An arginine on one of the target's helices is the most distinctive feature of this site: a long, positively charged side chain beside a patch of isoleucines, with acidic residues not far away. The target is a DUF6894 family protein from Methylobacterium, and the binder is a nanobody. Every structure and every verdict on binding below is computed, resting on a modelled score of the interface, and none is measured.

Target sequence: MPGWPGPSRPETVAVARYFFEIENGGLHRDDTGAECRDLDEVRAIAVRTLTGIAAEEAVLHDRHTIAVAVRDAAGTSVLDVTLTLTAAWSRRPEA
Starting nanobody sequence: QVQLVESGGGVVQAGGSLRLSCAASGSDFRIFEMAWYRQAPGNVRRLVAAIETANGEPNYEDSVRGRFTISRDNAENTVSLQMNSLKPEDTAIYYCNVHSFSRKRWTIDLSWGQGTQVTVSS

Numbering simply runs along each chain as shown, so it is not a standard antibody scheme. The distinctive arginine is the target's Arg48. In the starting model, the binder's Glu33 and Glu52 form salt bridges with it, and Phe32 packs against it. The third loop, CDR3, covers the greasy part: Phe101, Trp106, Ile108 and Leu110 lie against target residues that include Phe20, Ile22, Ile45 and Ile53. At the edge, binder Arg30 and Arg103 each pair with target Glu56.

The first candidate carries two CDR3 swaps: threonine in place of Trp106, which packs on the target's Ile22, Asn24, His28 and Ile53, and glycine in place of Leu110, which packs on Ala34 and Ile45. Our calculations indicate that the pair strongly disfavors complex formation with the target. The model no longer settles on a trustworthy placement, so there are no new contacts to read. Both swaps remove greasy bulk, which probably leaves the isoleucine patch poorly covered, though the two effects can't be separated. The starting design stays.

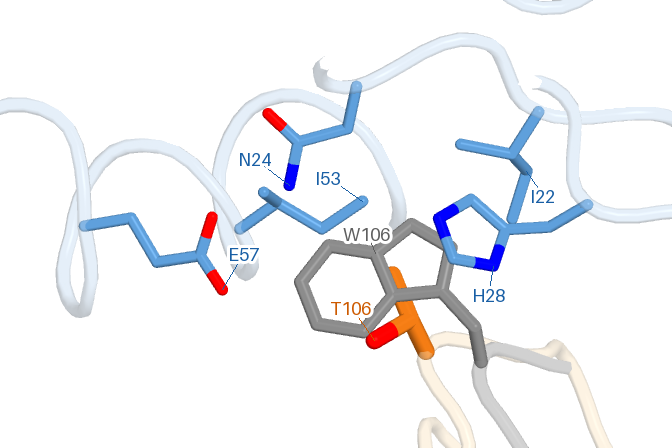
Close-up of threonine in place of Trp106, with the old side chain gray, the new one orange, and the target's Ile22, Asn24, His28, Ile53 and Glu57 blue. These views use one predicted model apiece and draw its polar contacts as dashes; the text goes by what most predictions agree on, which may be fewer bonds.

The next candidate puts tryptophan in place of Phe101, which packs on the target's Ile22, Thr49 and Ile53, and alanine in place of Leu110, which sits on Ala34 and Ile45. Against the best design so far, this variant loses on predicted affinity, and by a wide margin. Again no reliable pose emerges. A larger ring at 101 may not fit where phenylalanine does, and alanine offers less surface at 110; either could be to blame. Neither swap is kept.

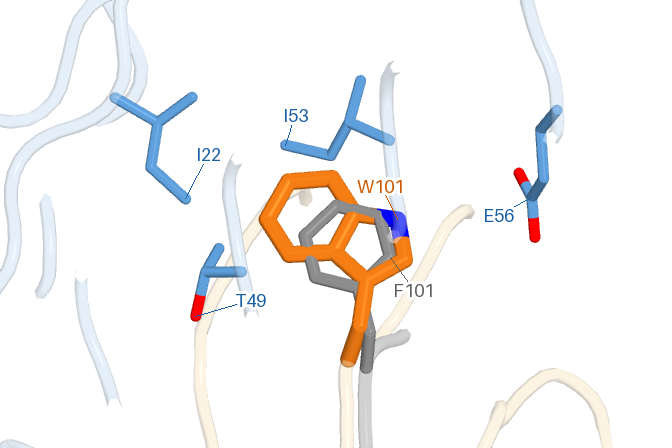
Close-up of tryptophan in place of Phe101, with the target's Ile22, Thr49, Ile53 and Glu56.

Now asparagine in place of Arg103, which holds a salt bridge with the target's Glu56, is combined with glutamine in place of Ile108, which packs on Phe20, Ile45 and Thr49. Predicted affinity class for the double swap: badly compromised. The model cannot place the variant with confidence. One swap deletes a positive charge facing an acid and the other sets a polar side chain against greasy neighbors, so both are plausible causes. The starting design still stands.

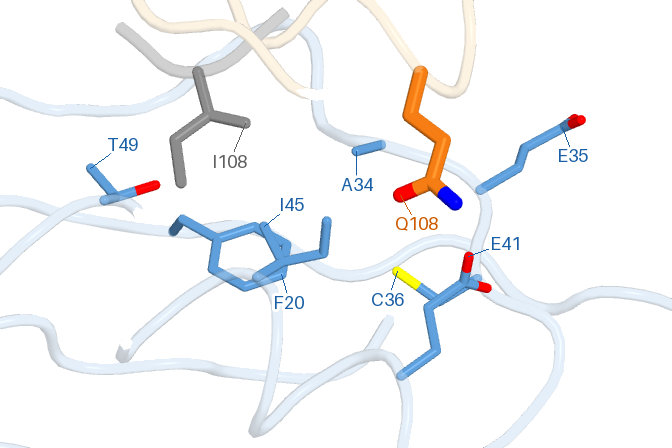
Close-up of glutamine in place of Ile108, laid onto the earlier design's pose, with the target's Phe20, Ala34, Glu35, Cys36, Glu41, Ile45 and Thr49.

This candidate pairs leucine in place of Ala54, a CDR2 residue with no steady contact, with valine in place of Ile108, on the target's Phe20, Ile45 and Thr49. Model output for the pair: improved binding to the target, as a prediction. Leu54 now reaches the target's Thr51 and Ala55, while Val108 keeps Phe20 and Thr49 but gives up Ile45. Binder Leu110 also loses Ala34. The added greasy contact from CDR2 may outweigh these losses, but the swaps are not tested apart. Both are carried forward.

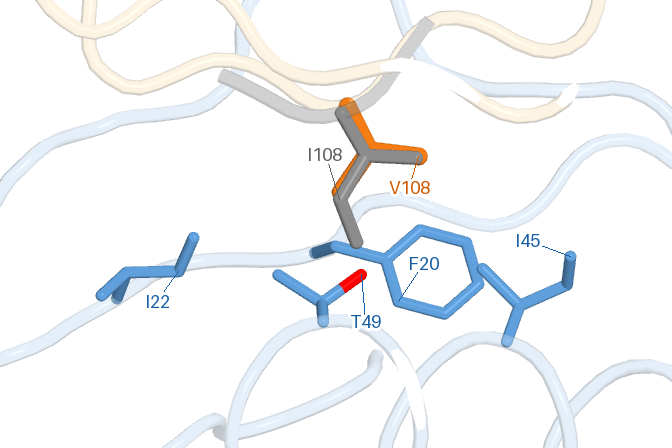
Close-up of valine in place of Ile108, with the target's Phe20, Ile22, Ile45 and Thr49.

A single swap follows: glycine in place of Arg103, the partner of the target's Glu56. With it, the binder is predicted to bind the target far less avidly. No dependable pose is left. Because nothing else changes, the loss belongs to this position, and the likeliest reason is the missing positive charge opposite the acid. Arg103 is retained.

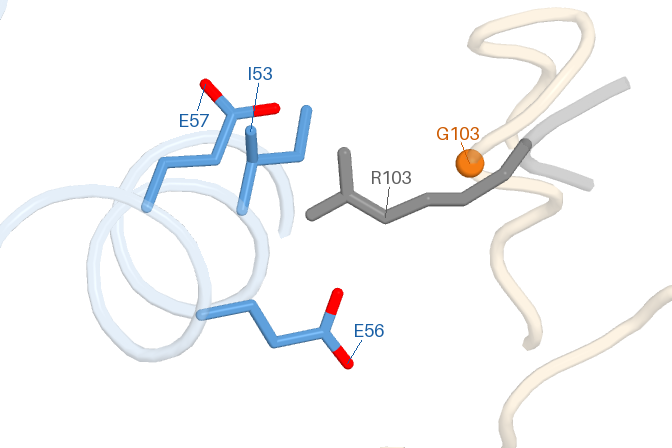
Close-up of glycine in place of Arg103, laid onto the earlier design's pose, with the target's Ile53, Glu56 and Glu57.

Next come leucine in place of Phe32, which packs on the target's Arg48, Thr49 and Gly52, and glycine in place of Asp109, which has no steady contact. With both in place, the binder appears, by prediction, to outbind the best design so far. Leu32 keeps only Arg48, and Gly109 touches nothing steadily. The contact list has shrunk, so it does not explain the gain. Both swaps are carried forward.

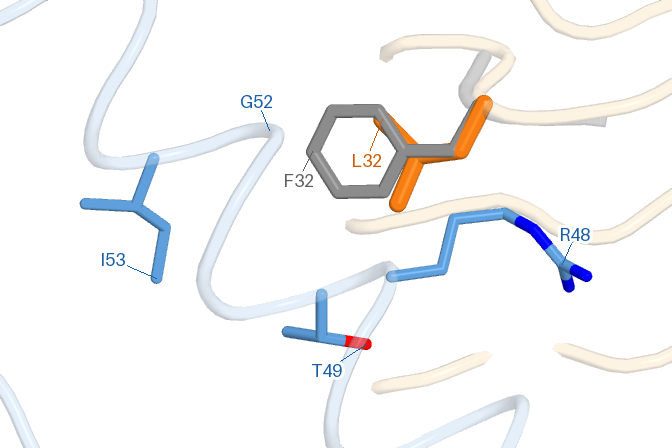
Close-up of leucine in place of Phe32, with the target's Arg48, Thr49, Gly52 and Ile53.

Three CDR3 swaps arrive together: arginine in place of Phe101, on the target's Ile22, Thr49 and Ile53; lysine in place of Arg103, now paired with both Glu56 and Glu57; and leucine in place of Trp106, on Ile22, Asn24, His28 and Ile53. Our calculations indicate that the trio strongly disfavors complex formation. The model finds no placement it can stand behind. A charged side chain at 101, among isoleucines, is a likely problem, but the loss of the ring at 106 may matter too. None of the three is kept.

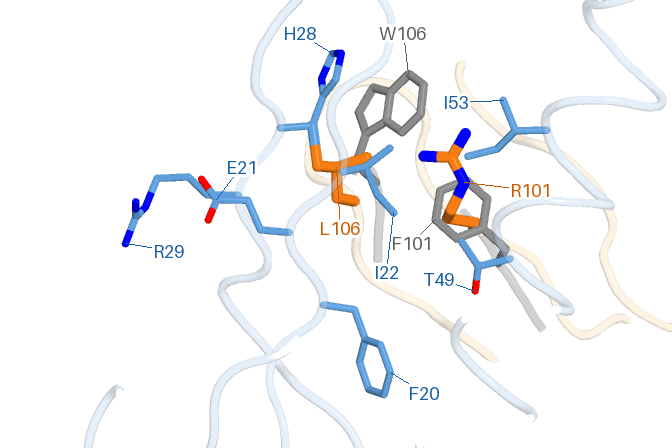
Close-up of leucine in place of Trp106 and arginine in place of Phe101, with the target's Phe20, Glu21, Ile22, His28, Arg29, Thr49 and Ile53.

Another single swap: asparagine in place of Leu110, which at this stage packs on the target's Glu41 and Ile45. Against the best design so far, the variant wins on predicted affinity. Asn110 hydrogen-bonds to both the backbone and the side chain of target Glu35 and packs on Ala34. The whole pose shifts: binder Glu33 trades its packing on Arg48 for a salt bridge with Arg37, Arg30 gains Gly52, Leu32 gains Ile45, and His99 loses its hydrogen bond to Arg48. A polar side chain probably suits a spot beside a glutamate better than leucine does. Asn110 is carried forward.

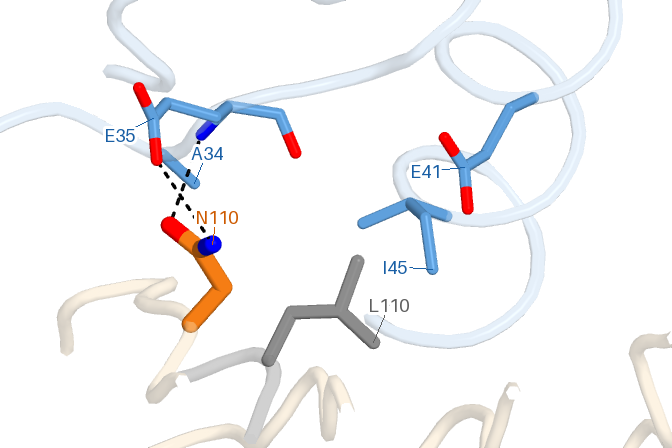
Close-up of asparagine in place of Leu110, with the target's Ala34, Glu35, Glu41 and Ile45.

Now serine replaces Arg30, which packs on the target's Gly52 and pairs with Glu56; alanine replaces Leu32, which packs on Ile45 and Arg48 and makes a backbone hydrogen bond to Arg48; and phenylalanine replaces Leu54, which packs on Arg48. Predicted affinity class for the trio: badly compromised. Ser30 makes no steady contact, Ala32 keeps only Ile45, and Phe54 merely grazes Arg43. Val108 also loses Thr49, and Trp112 loses a hydrogen bond to Glu35. The shared theme is lost contact around Arg48 and Gly52, with no single culprit identifiable. All three swaps are dropped.

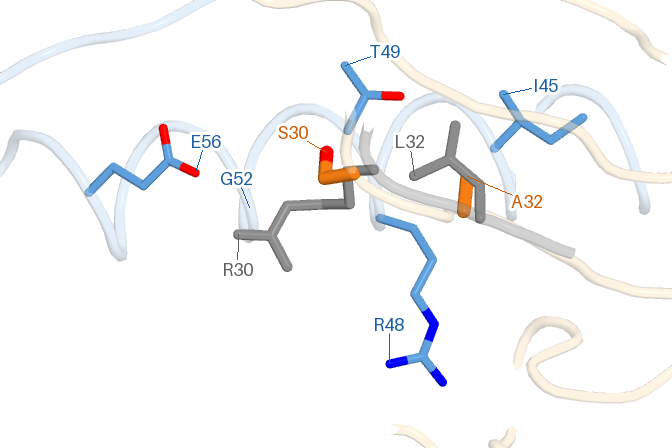
Close-up of alanine in place of Leu32 and serine in place of Arg30, with the target's Ile45, Arg48, Thr49, Gly52 and Glu56.

Two conservative swaps come next: aspartate in place of Glu52, which packs on and pairs with the target's Arg48, and lysine in place of Arg103, which pairs with Glu56. Model output for the pair: predicted binding essentially unaltered. Asp52 keeps its salt bridge with Arg48, and Lys103 keeps its own with Glu56. Charge is preserved at both places, which probably explains the tie. The best design so far stays as it was.

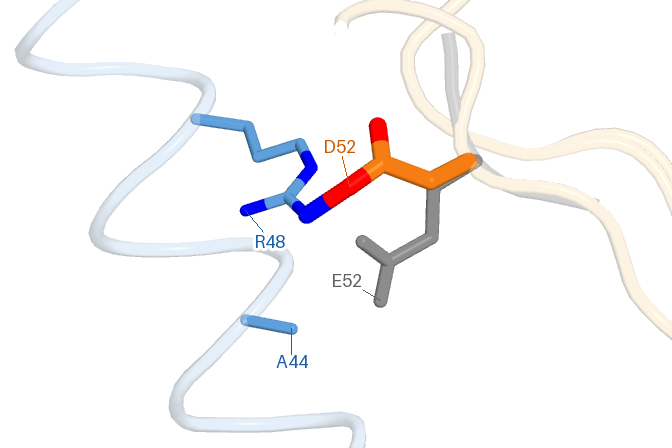
Close-up of aspartate in place of Glu52, with the target's Ala44 and Arg48.

This candidate has lysine in place of Arg30, which packs on the target's Gly52 and pairs with Glu56, and tyrosine in place of Trp106, on Ile22, Asn24, His28 and Ile53. With these swaps, the binder is predicted to bind about as before. Lys30 only brushes Gly52, whereas Tyr106 keeps all four of tryptophan's contacts and adds a hydrogen bond to Asn24. A gain at one position may be offsetting a loss at the other. Neither swap is carried forward.

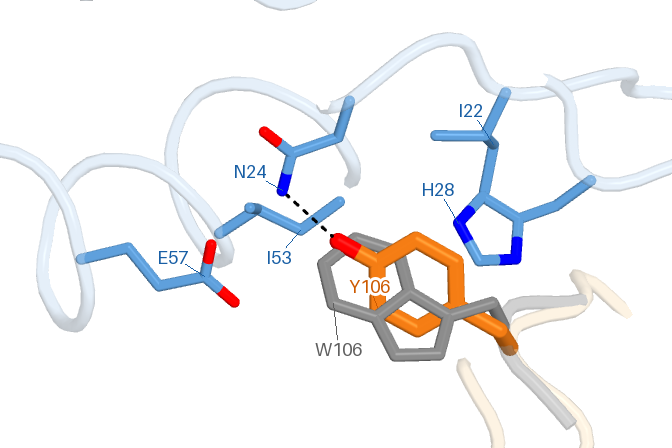
Close-up of tyrosine in place of Trp106, with the target's Ile22, Asn24, His28, Ile53 and Glu57.

Three more CDR3 swaps: glutamine in place of Trp106, on the target's Ile22, Asn24, His28 and Ile53; tyrosine in place of Val108, on Phe20 and Thr49; and methionine in place of Asn110, which hydrogen-bonds to Glu35. With all three in place, the binder appears, by prediction, to underperform the best design so far by a long way. No pose can be trusted. The trio gives up an aromatic ring, a compact side chain and a polar partner for Glu35 at once, and the blame can't be divided. The best design so far is unchanged.

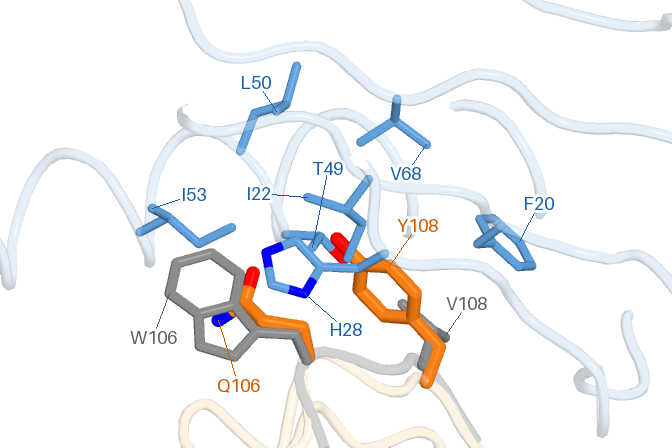
Close-up of tyrosine in place of Val108 and glutamine in place of Trp106, laid onto the earlier design's pose, with the target's Phe20, Ile22, His28, Thr49, Leu50, Ile53 and Val68.

Here phenylalanine replaces His99, which hydrogen-bonds to the backbone of the target's Glu35 and packs on Ile45, and isoleucine replaces Phe101, on Ile22, Thr49 and Ile53. Our calculations indicate that the pair strongly disfavors complex formation. The model offers no firm placement. Phe99 cannot make histidine's side-chain hydrogen bond, and Ile101 lacks the aromatic ring; either may be responsible. Both swaps are dropped.

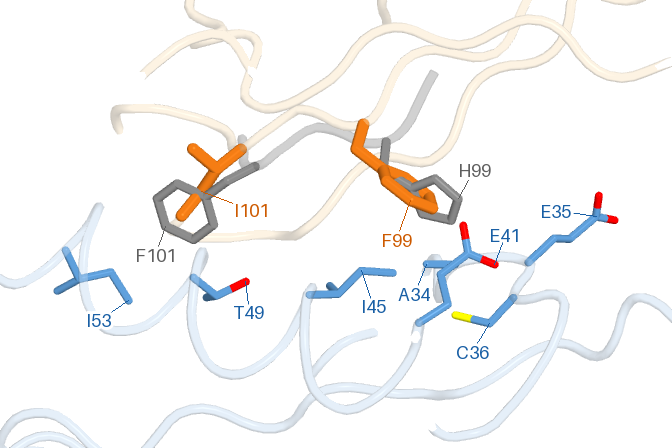
Close-up of phenylalanine in place of His99 and isoleucine in place of Phe101, with the target's Ala34, Glu35, Cys36, Glu41, Ile45, Thr49 and Ile53.

Two earlier swaps return in new company: aspartate in place of Glu52, which pairs with the target's Arg48, and tyrosine in place of Trp106, on Ile22, Asn24, His28 and Ile53. With them comes tyrosine in place of Phe29, which has no steady contact. Against the best design so far, the triple variant wins on predicted affinity. Tyr106 keeps the packing and hydrogen-bonds to Asn24 and Glu57. Asp52 now barely meets Ala44 and Arg48, and Tyr29 still has no steady contact. Elsewhere, Thr107 gains a hydrogen bond to the backbone of Phe20 and Val108 regains Ile45, while binder Val44 loses Thr12. Tyrosine's added polar contacts are a plausible reason, not an isolated one. All three swaps are carried forward.

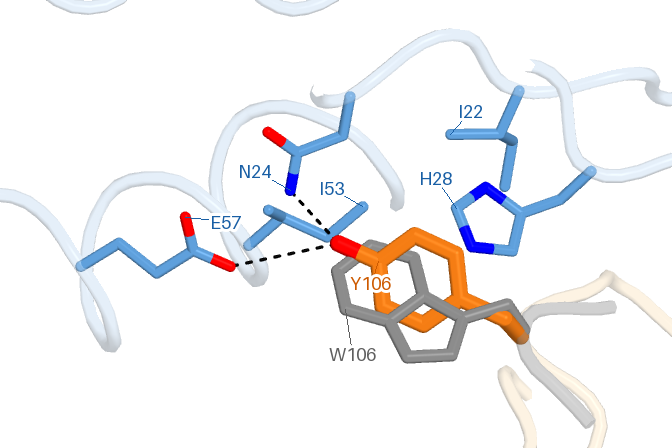
Close-up of tyrosine in place of Trp106 in the triple variant, with the target's Ile22, Asn24, His28, Ile53 and Glu57.

Next, tryptophan replaces Phe101, on the target's Ile22, Thr49 and Ile53; glutamate replaces Tyr106, which packs on Ile22, Asn24, His28 and Ile53 and hydrogen-bonds to Asn24 and Glu57; and alanine replaces Val108, on Phe20, Ile45 and Thr49. Predicted affinity class for the trio: badly compromised. No credible pose survives. Glutamate brings a negative charge close to Glu57 and loses the ring, a likely but unproven cause beside the other two swaps. None is kept.

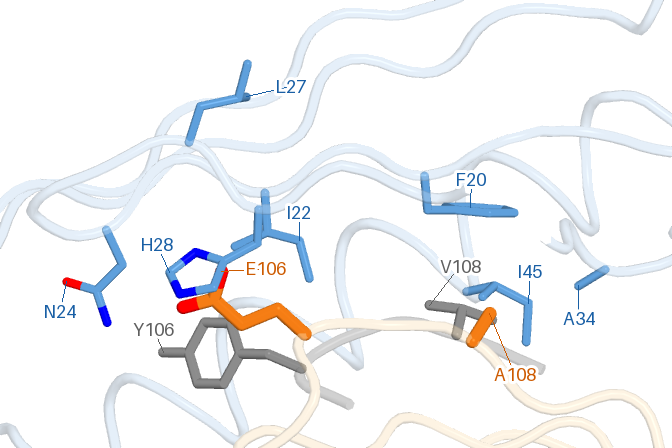
Close-up of glutamate in place of Tyr106 and alanine in place of Val108, laid onto the earlier design's pose, with the target's Phe20, Ile22, Asn24, Leu27, His28, Ala34 and Ile45.

Tyrosine in place of Leu32, which packs on the target's Ile45 and Arg48, joins alanine in place of Thr107, which hydrogen-bonds to the backbone of Phe20 and packs on Asp30. Model output for the pair: impaired binding, as a prediction, though without the collapse of the pose. Tyr32 keeps both contacts and adds Thr49, with a hydrogen bond, but Ala107 only skims Ile22. Glu33 loses Glu41, Tyr106 loses Asn24 and Val108 loses Thr49. The lost hydrogen bond at 107 may weigh most, though position 32 is not cleared. Neither swap is kept.

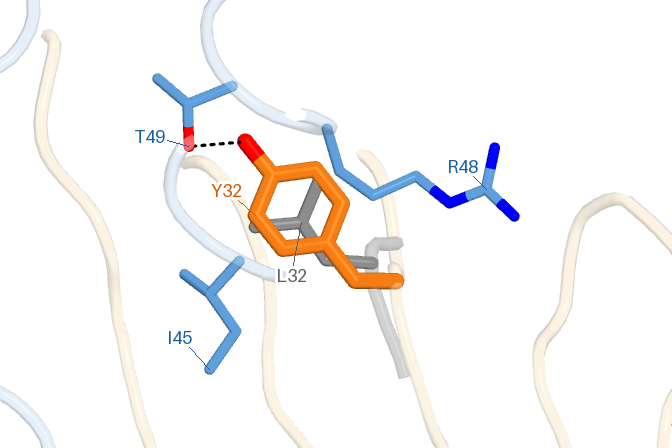
Close-up of tyrosine in place of Leu32, with the target's Ile45, Arg48 and Thr49.

The best design overall is therefore the one with Tyr29, Leu32, Asp52, Leu54, Tyr106, Val108, Gly109 and Asn110, predicted to bind far better than the start.

Final nanobody sequence: QVQLVESGGGVVQAGGSLRLSCAASGSDYRILEMAWYRQAPGNVRRLVAAIDTLNGEPNYEDSVRGRFTISRDNAENTVSLQMNSLKPEDTAIYYCNVHSFSRKRYTVGNSWGQGTQVTVSS

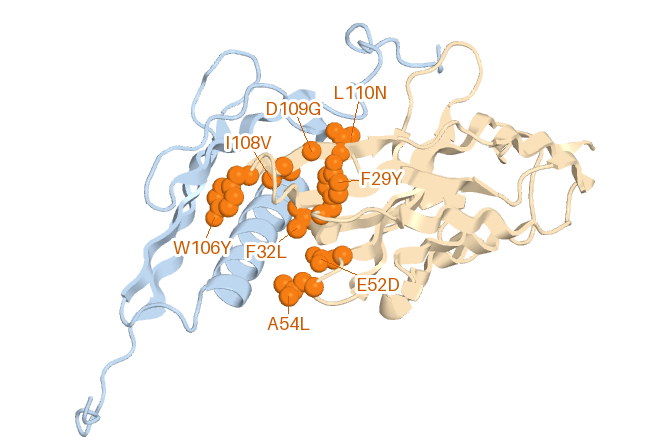
The whole final complex, with the target pale blue, the binder pale orange, and the side chains that differ from the start shown as orange spheres.

What this target wants, as far as the predictions favor anything, is a CDR3 that is greasy in the middle and polar at its edges. Position 101 favors phenylalanine against Ile22, Thr49 and Ile53; tryptophan, isoleucine and arginine all appear only in failed combinations. Position 106 favors a large aromatic, with tyrosine adding hydrogen bonds, while threonine, leucine, glutamine and glutamate fare badly in company. Position 108 favors a compact, branched greasy residue, valine or isoleucine, rather than glutamine, tyrosine or alanine, again judged only in combinations.

The clearest lessons come from single swaps. Position 103 needs a positive charge facing Glu56: glycine is heavily penalized, and lysine is tolerated beside Asp52. Position 110 favors asparagine, which answers Glu35, over leucine. His99 and Thr107 also make hydrogen bonds worth keeping, though their replacements were never tested alone. Around Arg48, leucine at 32 and 54 is favored within combinations, and an acid at 52 can be shortened to aspartate. The things to avoid are charge among the isoleucines, lost bulk at the aromatic positions, and removal of the positive charge that faces Glu56.